The nanobody covered a patch of helices and loops on a betaproteobacterial protein containing an antitoxin Xre/MbcA/ParS toxin-binding domain. This surface mixed hydrophobic side chains with a few charged ones and included the target's C-terminal tail. Structures and outcomes alike were computed, with each effect judged from a predicted interface and nothing measured at the bench.

Target sequence: MARRKCEGVFSREESAKLLRLARVAARSAEVFEHLDLAIGWLKSPTAALGGVTPLSLIDTDIGADSVMDTLGRIEHSVFA

Starting nanobody: QVQLQESGGGLVQAGSSLRLACAATGSILLILNMGWYRQAPGKQRGMVAIINRRGDTIYADSVKGRFTISRDNAKNTVYLQMNSLKPEDTATYYCHARVLGEINGYWIDQDYWGQGTQVTVSS

Co-folded model of the target and the binder:
Amino acid sequence: MARRKCEGVFSREESAKLLRLARVAARSAEVFEHLDLAIGWLKSPTAALGGVTPLSLIDTDIGADSVMDTLGRIEHSVFA
Amino acid sequence: QVQLQESGGGLVQAGSSLRLACAATGSILLILNMGWYRQAPGKQRGMVAIINRRGDTIYADSVKGRFTISRDNAKNTVYLQMNSLKPEDTATYYCHARVLGEINGYWIDQDYWGQGTQVTVSS
Repeated sequence: MARRKCEGVFSREESAKLLRLARVAARSAEVFEHLDLAIGWLKSPTAALGGVTPLSLIDTDIGADSVMDTLGRIEHSVFA
Repeated sequence: QVQLQESGGGLVQAGSSLRLACAATGSILLILNMGWYRQAPGKQRGMVAIINRRGDTIYADSVKGRFTISRDNAKNTVYLQMNSLKPEDTATYYCHARVLGEINGYWIDQDYWGQGTQVTVSS
């Protein structure tokens, strides 16, 4: 008997990760305005994030915040 | 990489109009913003107008109501319509773009500058 979660209910940690993924995916689609480009960005090493993929950072609140900050800078960039 | 090609500068009399254009070409995934800066001899380069992906614009106070920035996203081109030109507008005008591109497998946003186009406004 090795069931960690009853009846298909996600743990609090699993639910938090799913919510972070959903939030980041929705923001990426808004910012890039092209689904293929948004997916490409999430899966690609990004210099602004220290050479890691955005997708690799959403396992934590701090990582997801970094991704969201980067998306904000992309969307609202008005400086050289 | 990305190249910015400016056009439209020249010598005009005060009260005249000019329209600058700047086209971005090269390895472009996304343009984050484009804009115009200017530098007169002995002065620091200063912002004139910026437009971002959302269409938000920022103008220097000295050009509000006289200059209009616009973009054509299909052509990766930004325009600066300069009306009611004054001798104080005399400067080299530089196009700027912040562009997301791919370099060696990494997605990187970088700043690019044109070579500048001279605008001279005589009295």

Numbering ran sequentially along each chain rather than by an antibody scheme. Every substitution was made in the binder, and each design was compared with the baseline, the best design up to that point.

The first design changed isoleucine 108 to phenylalanine, at a CDR3 position that rested on target Ala47. It ranked worse. The ring only grazed Ala47, suggesting that it fitted this small surface less well than the branched chain had.

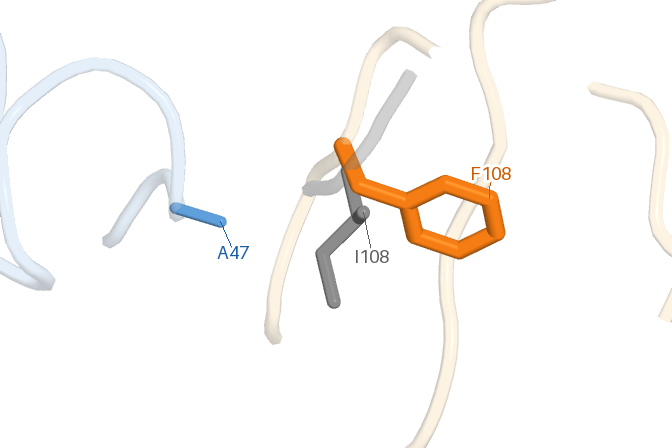
Isoleucine 108 to phenylalanine beside target Ala47, with the old side chain gray, the new one orange and target residues blue. Only one of the repeated predictions is pictured each time, with dashes for its possible hydrogen bonds; the text goes by what most predictions agree on, which may be fewer bonds.

Next came tyrosine 106 to threonine, replacing a CDR3 ring that lay against target Pro45 and Gly51. Predicted binding was improved, and this became the baseline. Threonine packed against target Thr46 and Ala47, so a compact side chain may have nestled better against this loop.

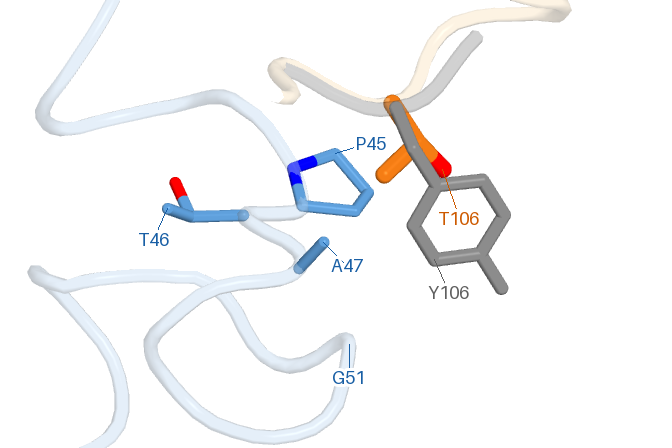
Tyrosine 106 to threonine, with target Pro45, Thr46, Ala47 and Gly51.

One design combined leucine 30 to tyrosine, arginine 98 to glycine and threonine 106 back to tyrosine. Leu30, in CDR1, had touched target Phe32, while in CDR3 Arg98 had brushed target Ser77 and Phe79 and Thr106 had met target Thr46 and Ala47. Predicted affinity fell sharply. No reliable binding arrangement emerged, and the loss could not be assigned to one substitution.

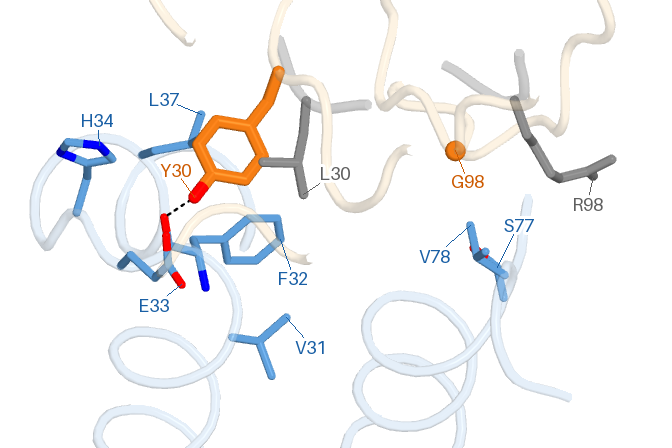
Leucine 30 to tyrosine and arginine 98 to glycine, with target Phe32, Leu37, Ser77 and Val78.

Leucine 30 to phenylalanine and leucine 32 to proline, both in CDR1, were tried with isoleucine 50 to leucine in CDR2. The old residues had covered target Phe32, Ile74 with Ser77, and Val78, respectively. Predicted binding was essentially unchanged, so the baseline stayed. The binder shifted, its new phenylalanine reaching target Val31, Phe32 and Ile74 and its Leu50 meeting target Phe79, while the proline made little contact. Gains and losses may have cancelled.

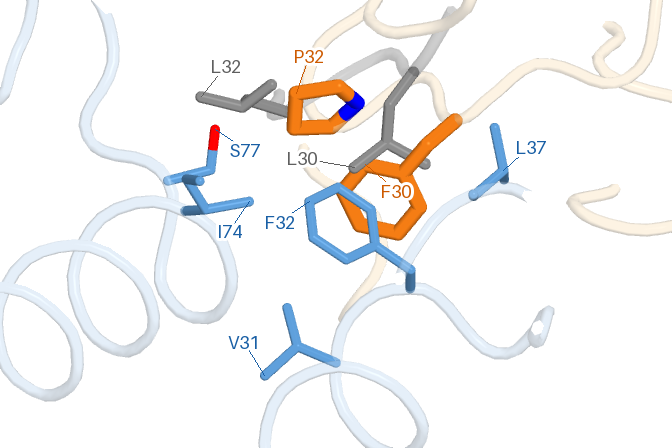
Leucine 30 to phenylalanine and leucine 32 to proline, with target Val31, Phe32, Ile74 and Ser77.

In CDR2, Arg53 formed a salt bridge with target Glu33, and Arg54 bridged to target Glu75 while lying against His76. Arginine 53 to histidine and arginine 54 to glutamate were combined with leucine 100 to valine, at a CDR3 contact with target Phe32. The design came out far behind in the prediction, with no trustworthy pose. Removing two positive charges and adding a negative one near the target's glutamates plausibly contributed.

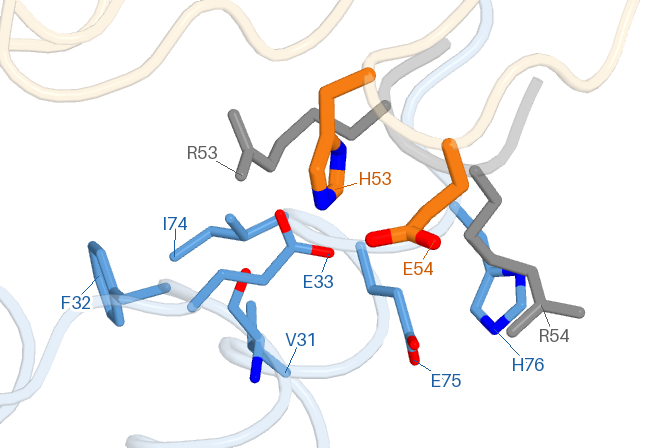
Arginine 53 to histidine and arginine 54 to glutamate, laid onto the earlier pose, with target Glu33, Glu75 and His76.

Tryptophan 107 to valine altered a CDR3 residue that packed against target Phe32, Leu37, Gly40, Trp41 and Ser44. It had also hydrogen-bonded to Ser44 and paired its backbone with that of target Pro45 and Ala47. The substitution was predicted to impair binding severely. Valine kept only a contact with Gly40 and a backbone hydrogen bond to Ser44, and was probably too small to fill the site.

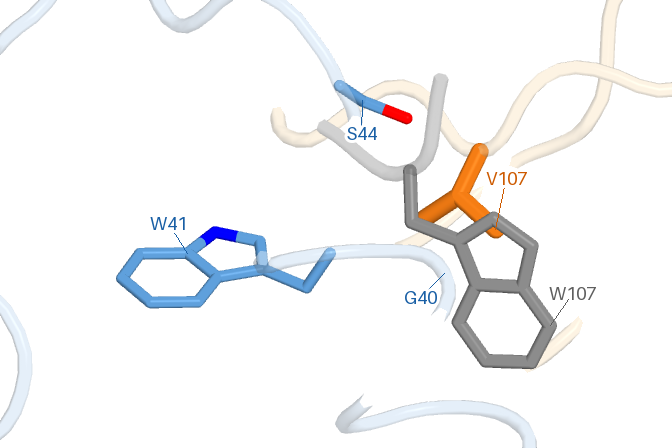
Tryptophan 107 to valine, with the old binder laid onto the new pose, beside target Gly40, Trp41 and Ser44.

Tryptophan 107 to phenylalanine changed the same residue, alongside isoleucine 58 to asparagine and glutamate 102 to lysine. Ile58, in CDR2, had touched target Val78, whereas Glu102, in CDR3, had no lasting partner. Predicted affinity rose, and all three were carried forward. Phenylalanine kept the backbone pairing and most of the packing, Asn58 added a hydrogen bond to the Val78 backbone, and Lys102 bonded to target Ser44. Binder Asn33 also gained a bond to the target's Phe79 backbone. An aromatic ring supported by new polar contacts seemed to suit the surface, though no single substitution could take the credit.

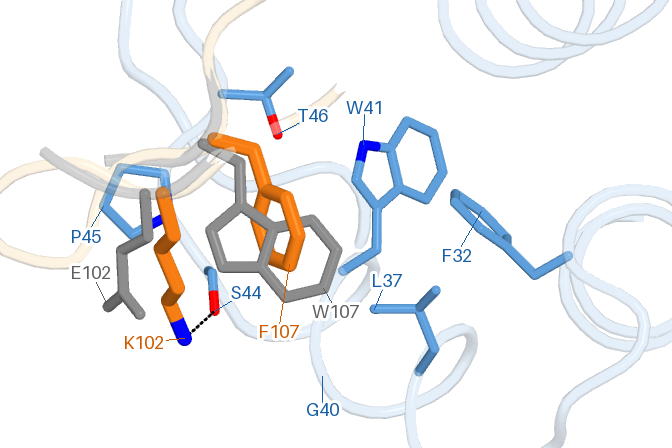
Tryptophan 107 to phenylalanine and glutamate 102 to lysine, with target Leu37, Gly40, Trp41, Ser44 and Thr46.

Aspartate 109 to glutamate lengthened a CDR3 side chain that had no persistent target contact. The design ranked about level and was not kept. Glutamate formed a salt bridge with target Arg73, but binder Arg98 now sat near that same positive charge, and contacts with the target's tail were lost, perhaps offsetting the gain.

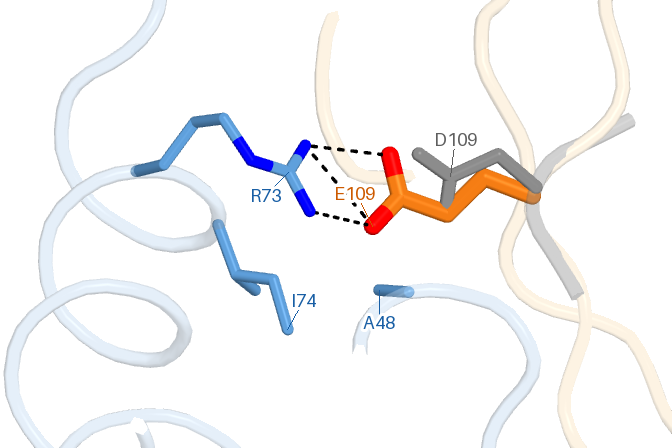
Aspartate 109 to glutamate, with target Ala48, Arg73 and Ile74.

Leucine 30 to glutamine, histidine 96 to tyrosine and phenylalanine 107 to glycine came together. Leu30 had touched target Phe32 and Leu37, His96 in CDR3 had met target Ala80, and Phe107 had filled the site around target Trp41. Predicted binding was greatly reduced, and the complex could not be placed with confidence. Losing the ring was a likely contributor, given the valine result, but was not tested alone here.

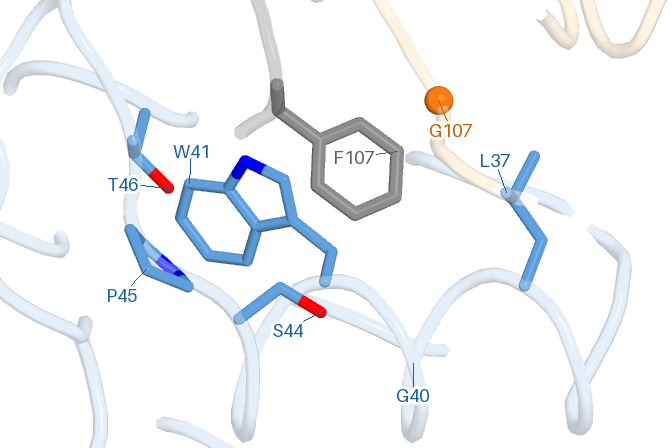
Phenylalanine 107 to glycine, laid onto the earlier pose, with target Leu37, Gly40, Trp41 and Ser44.

Histidine 96 to arginine, on its own, changed that contact with the target's terminal Ala80. It came out behind in the prediction. Arginine scarcely touched Ala80, and binder Asn33, Ile50 and Asn52 each lost a contact near the target's C terminus. The longer chain may have unsettled the tail.

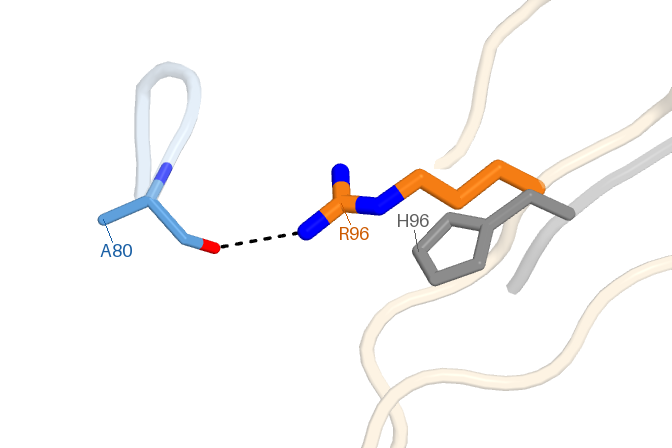
Histidine 96 to arginine beside target Ala80.

Asparagine 52 to tyrosine replaced a CDR2 residue that hydrogen-bonded to the backbone of target His76 and Ser77 and packed against Val78. This ranked far worse. Tyrosine merely lay against His76, and the binder shifted, suggesting that a bulky ring could not stand in for a small amide close to the target's main chain.

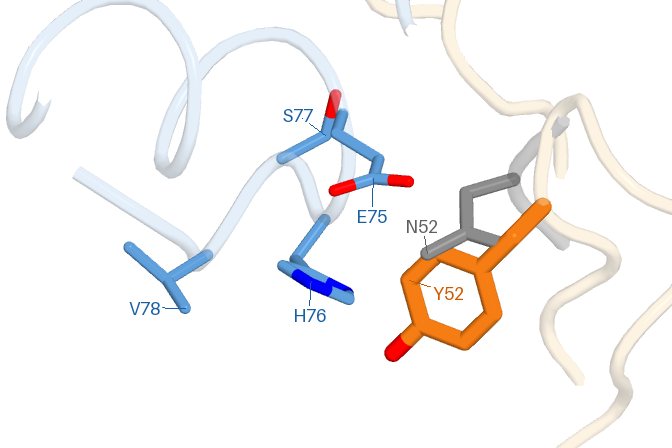
Asparagine 52 to tyrosine, with target His76, Ser77 and Val78.

With arginine 98 to tyrosine, another side chain resting on target Ala80 was exchanged. Predicted affinity fell steeply. Tyrosine found no stable partner, and binder His96 lost Ala80 as well. Arginine's flexibility, and perhaps its charge near the target's terminal carboxylate, may have helped hold the tail.

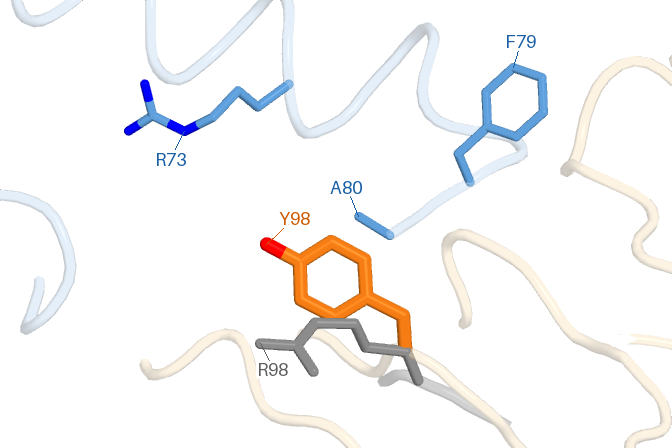
Arginine 98 to tyrosine, with target Arg73, Phe79 and Ala80.

Arginine 54 to lysine, aspartate 56 to glycine and leucine 100 to proline formed the next design. Arg54 had engaged target Glu75 and His76, its CDR2 neighbour Asp56 had skimmed target His76 and Val78, and Leu100 had touched target Phe32. Together they were predicted to impair binding. Lysine kept the Glu75 salt bridge but lacked arginine's hydrogen bond to His76, glycine only grazed Val78, and proline still met Phe32. Glycine and proline could also have reshaped their loops, so the cause remained open.

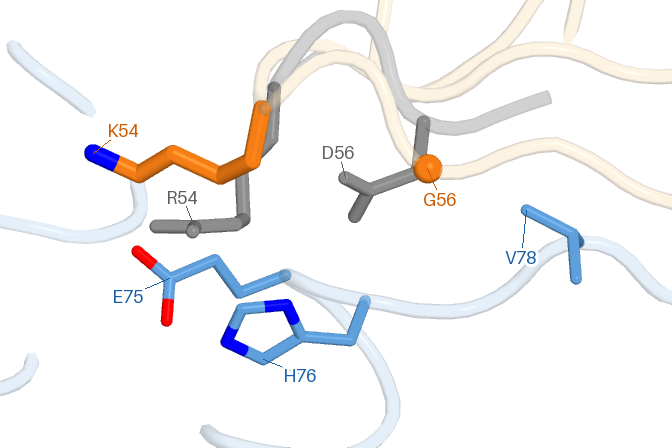
Arginine 54 to lysine and aspartate 56 to glycine, with target Glu75, His76 and Val78.

Arginine 53 to tyrosine singled out the residue that bridged to target Glu33. Predicted binding was strongly reduced. Tyrosine packed against target Val31, Ile74 and Glu75 and bonded to the Val31 backbone, yet these contacts apparently could not replace the charge pair.

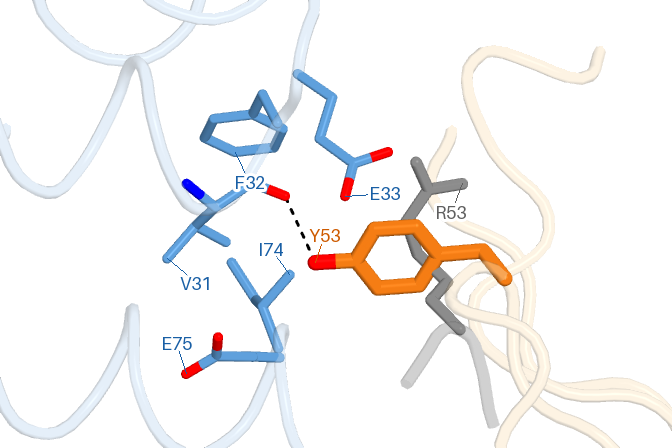
Arginine 53 to tyrosine, with target Val31, Glu33, Ile74 and Glu75.

Arginine 53 to glutamine put a neutral, polar chain at the same Glu33 contact. It came out far behind in the prediction. Glutamine hardly reached target Val31 or Glu33. In both single substitutions binder Arg54 picked up Glu33 without rescuing the design, which pointed to a need for positive charge at position 53 itself.

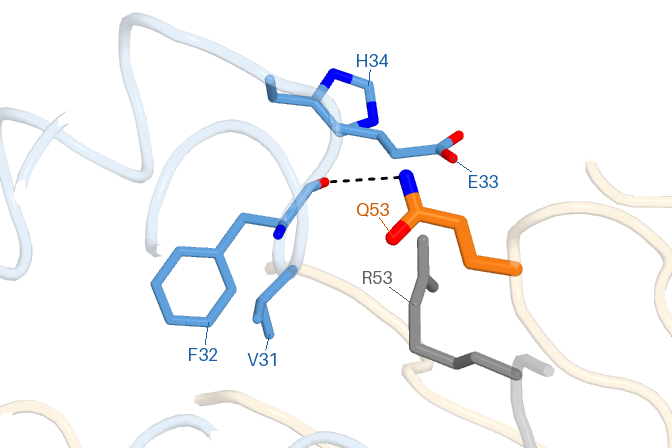
Arginine 53 to glutamine, with target Val31, Phe32, Glu33 and His34.

Leucine 30 to arginine, leucine 32 to phenylalanine and isoleucine 50 to phenylalanine changed three hydrophobic contacts, respectively with target Phe32 and Leu37, with Ile74, and with Val78 and Phe79. The design ranked much worse and yielded no dependable pose. A charge on a nonpolar patch, crowding by the rings, or both could have been responsible.

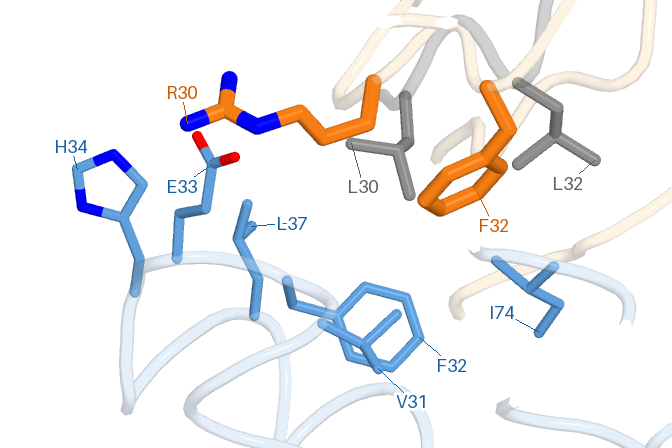
Leucine 30 to arginine and leucine 32 to phenylalanine, with target Phe32, Leu37 and Ile74.

Asparagine 52 to arginine returned to the amide that gripped the backbone of target His76 and Ser77. Predicted affinity fell. Arginine kept only the His76 bond, and the binder moved, bringing its framework Tyr37 against target Phe79. As with tyrosine, the larger side chain seemed unable to preserve the close fit.

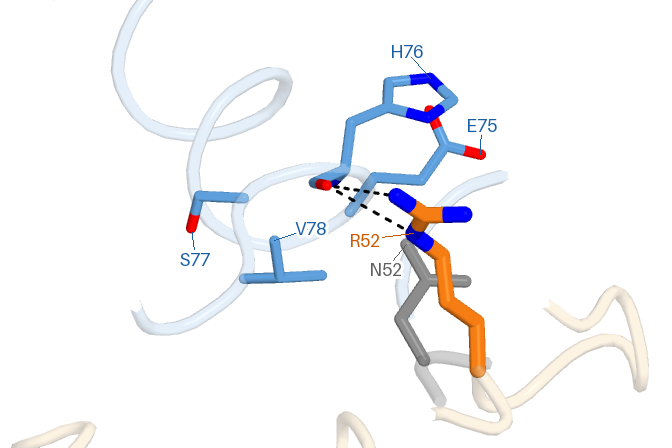
Asparagine 52 to arginine, with target Glu75, His76, Ser77 and Val78.

Leucine 30 to isoleucine and leucine 32 to phenylalanine were joined by arginine 54 to glycine. The leucines had covered target Phe32, Leu37 and Ile74, and the arginine had held target Glu75 and His76. The combination was predicted to impair binding heavily, leaving the pose unresolved. Removal of the salt bridge or bulk at position 32 may have mattered, but their effects could not be separated.

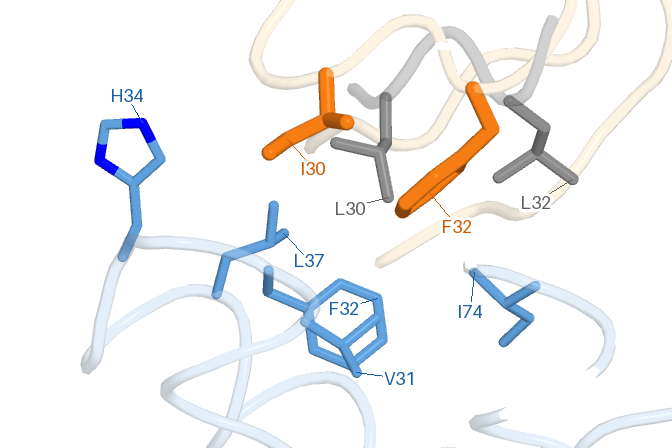
Leucine 30 to isoleucine and leucine 32 to phenylalanine, with target Phe32, Leu37 and Ile74.

Leucine 32 to isoleucine moved the branch point of the side chain touching target Ile74. The design came out ahead in the prediction and became the baseline. Isoleucine still packed against Ile74, while binder Asn52 gained packing on target His76 and binder Arg98 bonded to the target's Ala80 backbone. Two contacts were lost elsewhere, so the contacts did not clearly explain the gain.

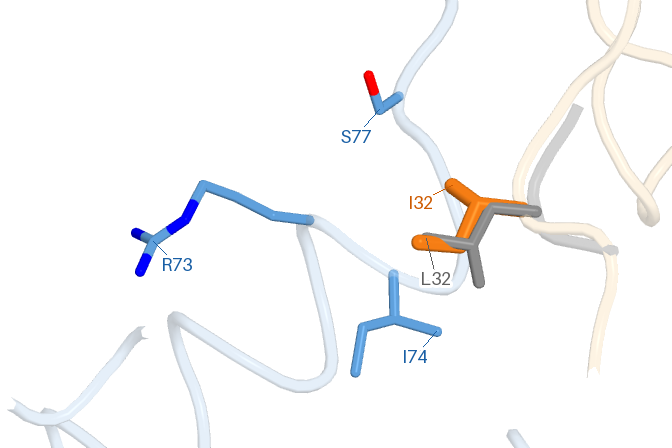
Leucine 32 to isoleucine, with target Arg73, Ile74 and Ser77.

That design was the best overall, with a confidently modelled interface, and it ranked far better than the start. It carried leucine 32 to isoleucine, isoleucine 58 to asparagine, glutamate 102 to lysine, tyrosine 106 to threonine and tryptophan 107 to phenylalanine.

Final nanobody: QVQLQESGGGLVQAGSSLRLACAATGSILLIINMGWYRQAPGKQRGMVAIINRRGDTNYADSVKGRFTISRDNAKNTVYLQMNSLKPEDTATYYCHARVLGKINGTFIDQDYWGQGTQVTVSS

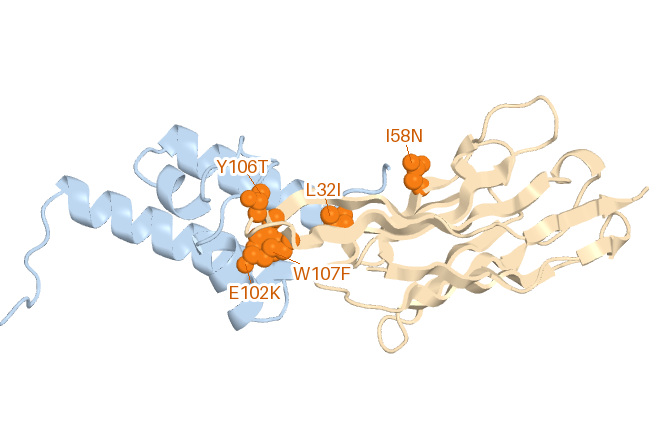
The final complex, with the target pale blue, the binder pale orange and side chains that differ from the start as orange spheres.

The predictions favored an aromatic residue at binder position 107, set against target Leu37, Gly40, Trp41 and Ser44 and flanked by compact Thr106 and aliphatic Ile108. They favored hydrophobic side chains at binder positions 30 and 100 over target Phe32, and isoleucine at 32 against target Ile74. Arginines at 53 and 54 matched the target's Glu33 and Glu75. Along the target's C-terminal stretch, binder Asn33, Asn52 and Asn58 supplied backbone hydrogen bonds, Ile50 supplied packing, and His96 and Arg98 held Ala80. Asn58 and Lys102 were supported only as part of a combination.

The substitutions to avoid, by the same predictions, were a small residue at 107, a neutral one at 53, a large one at 52, arginine at 96, tyrosine at 98 and phenylalanine at 108.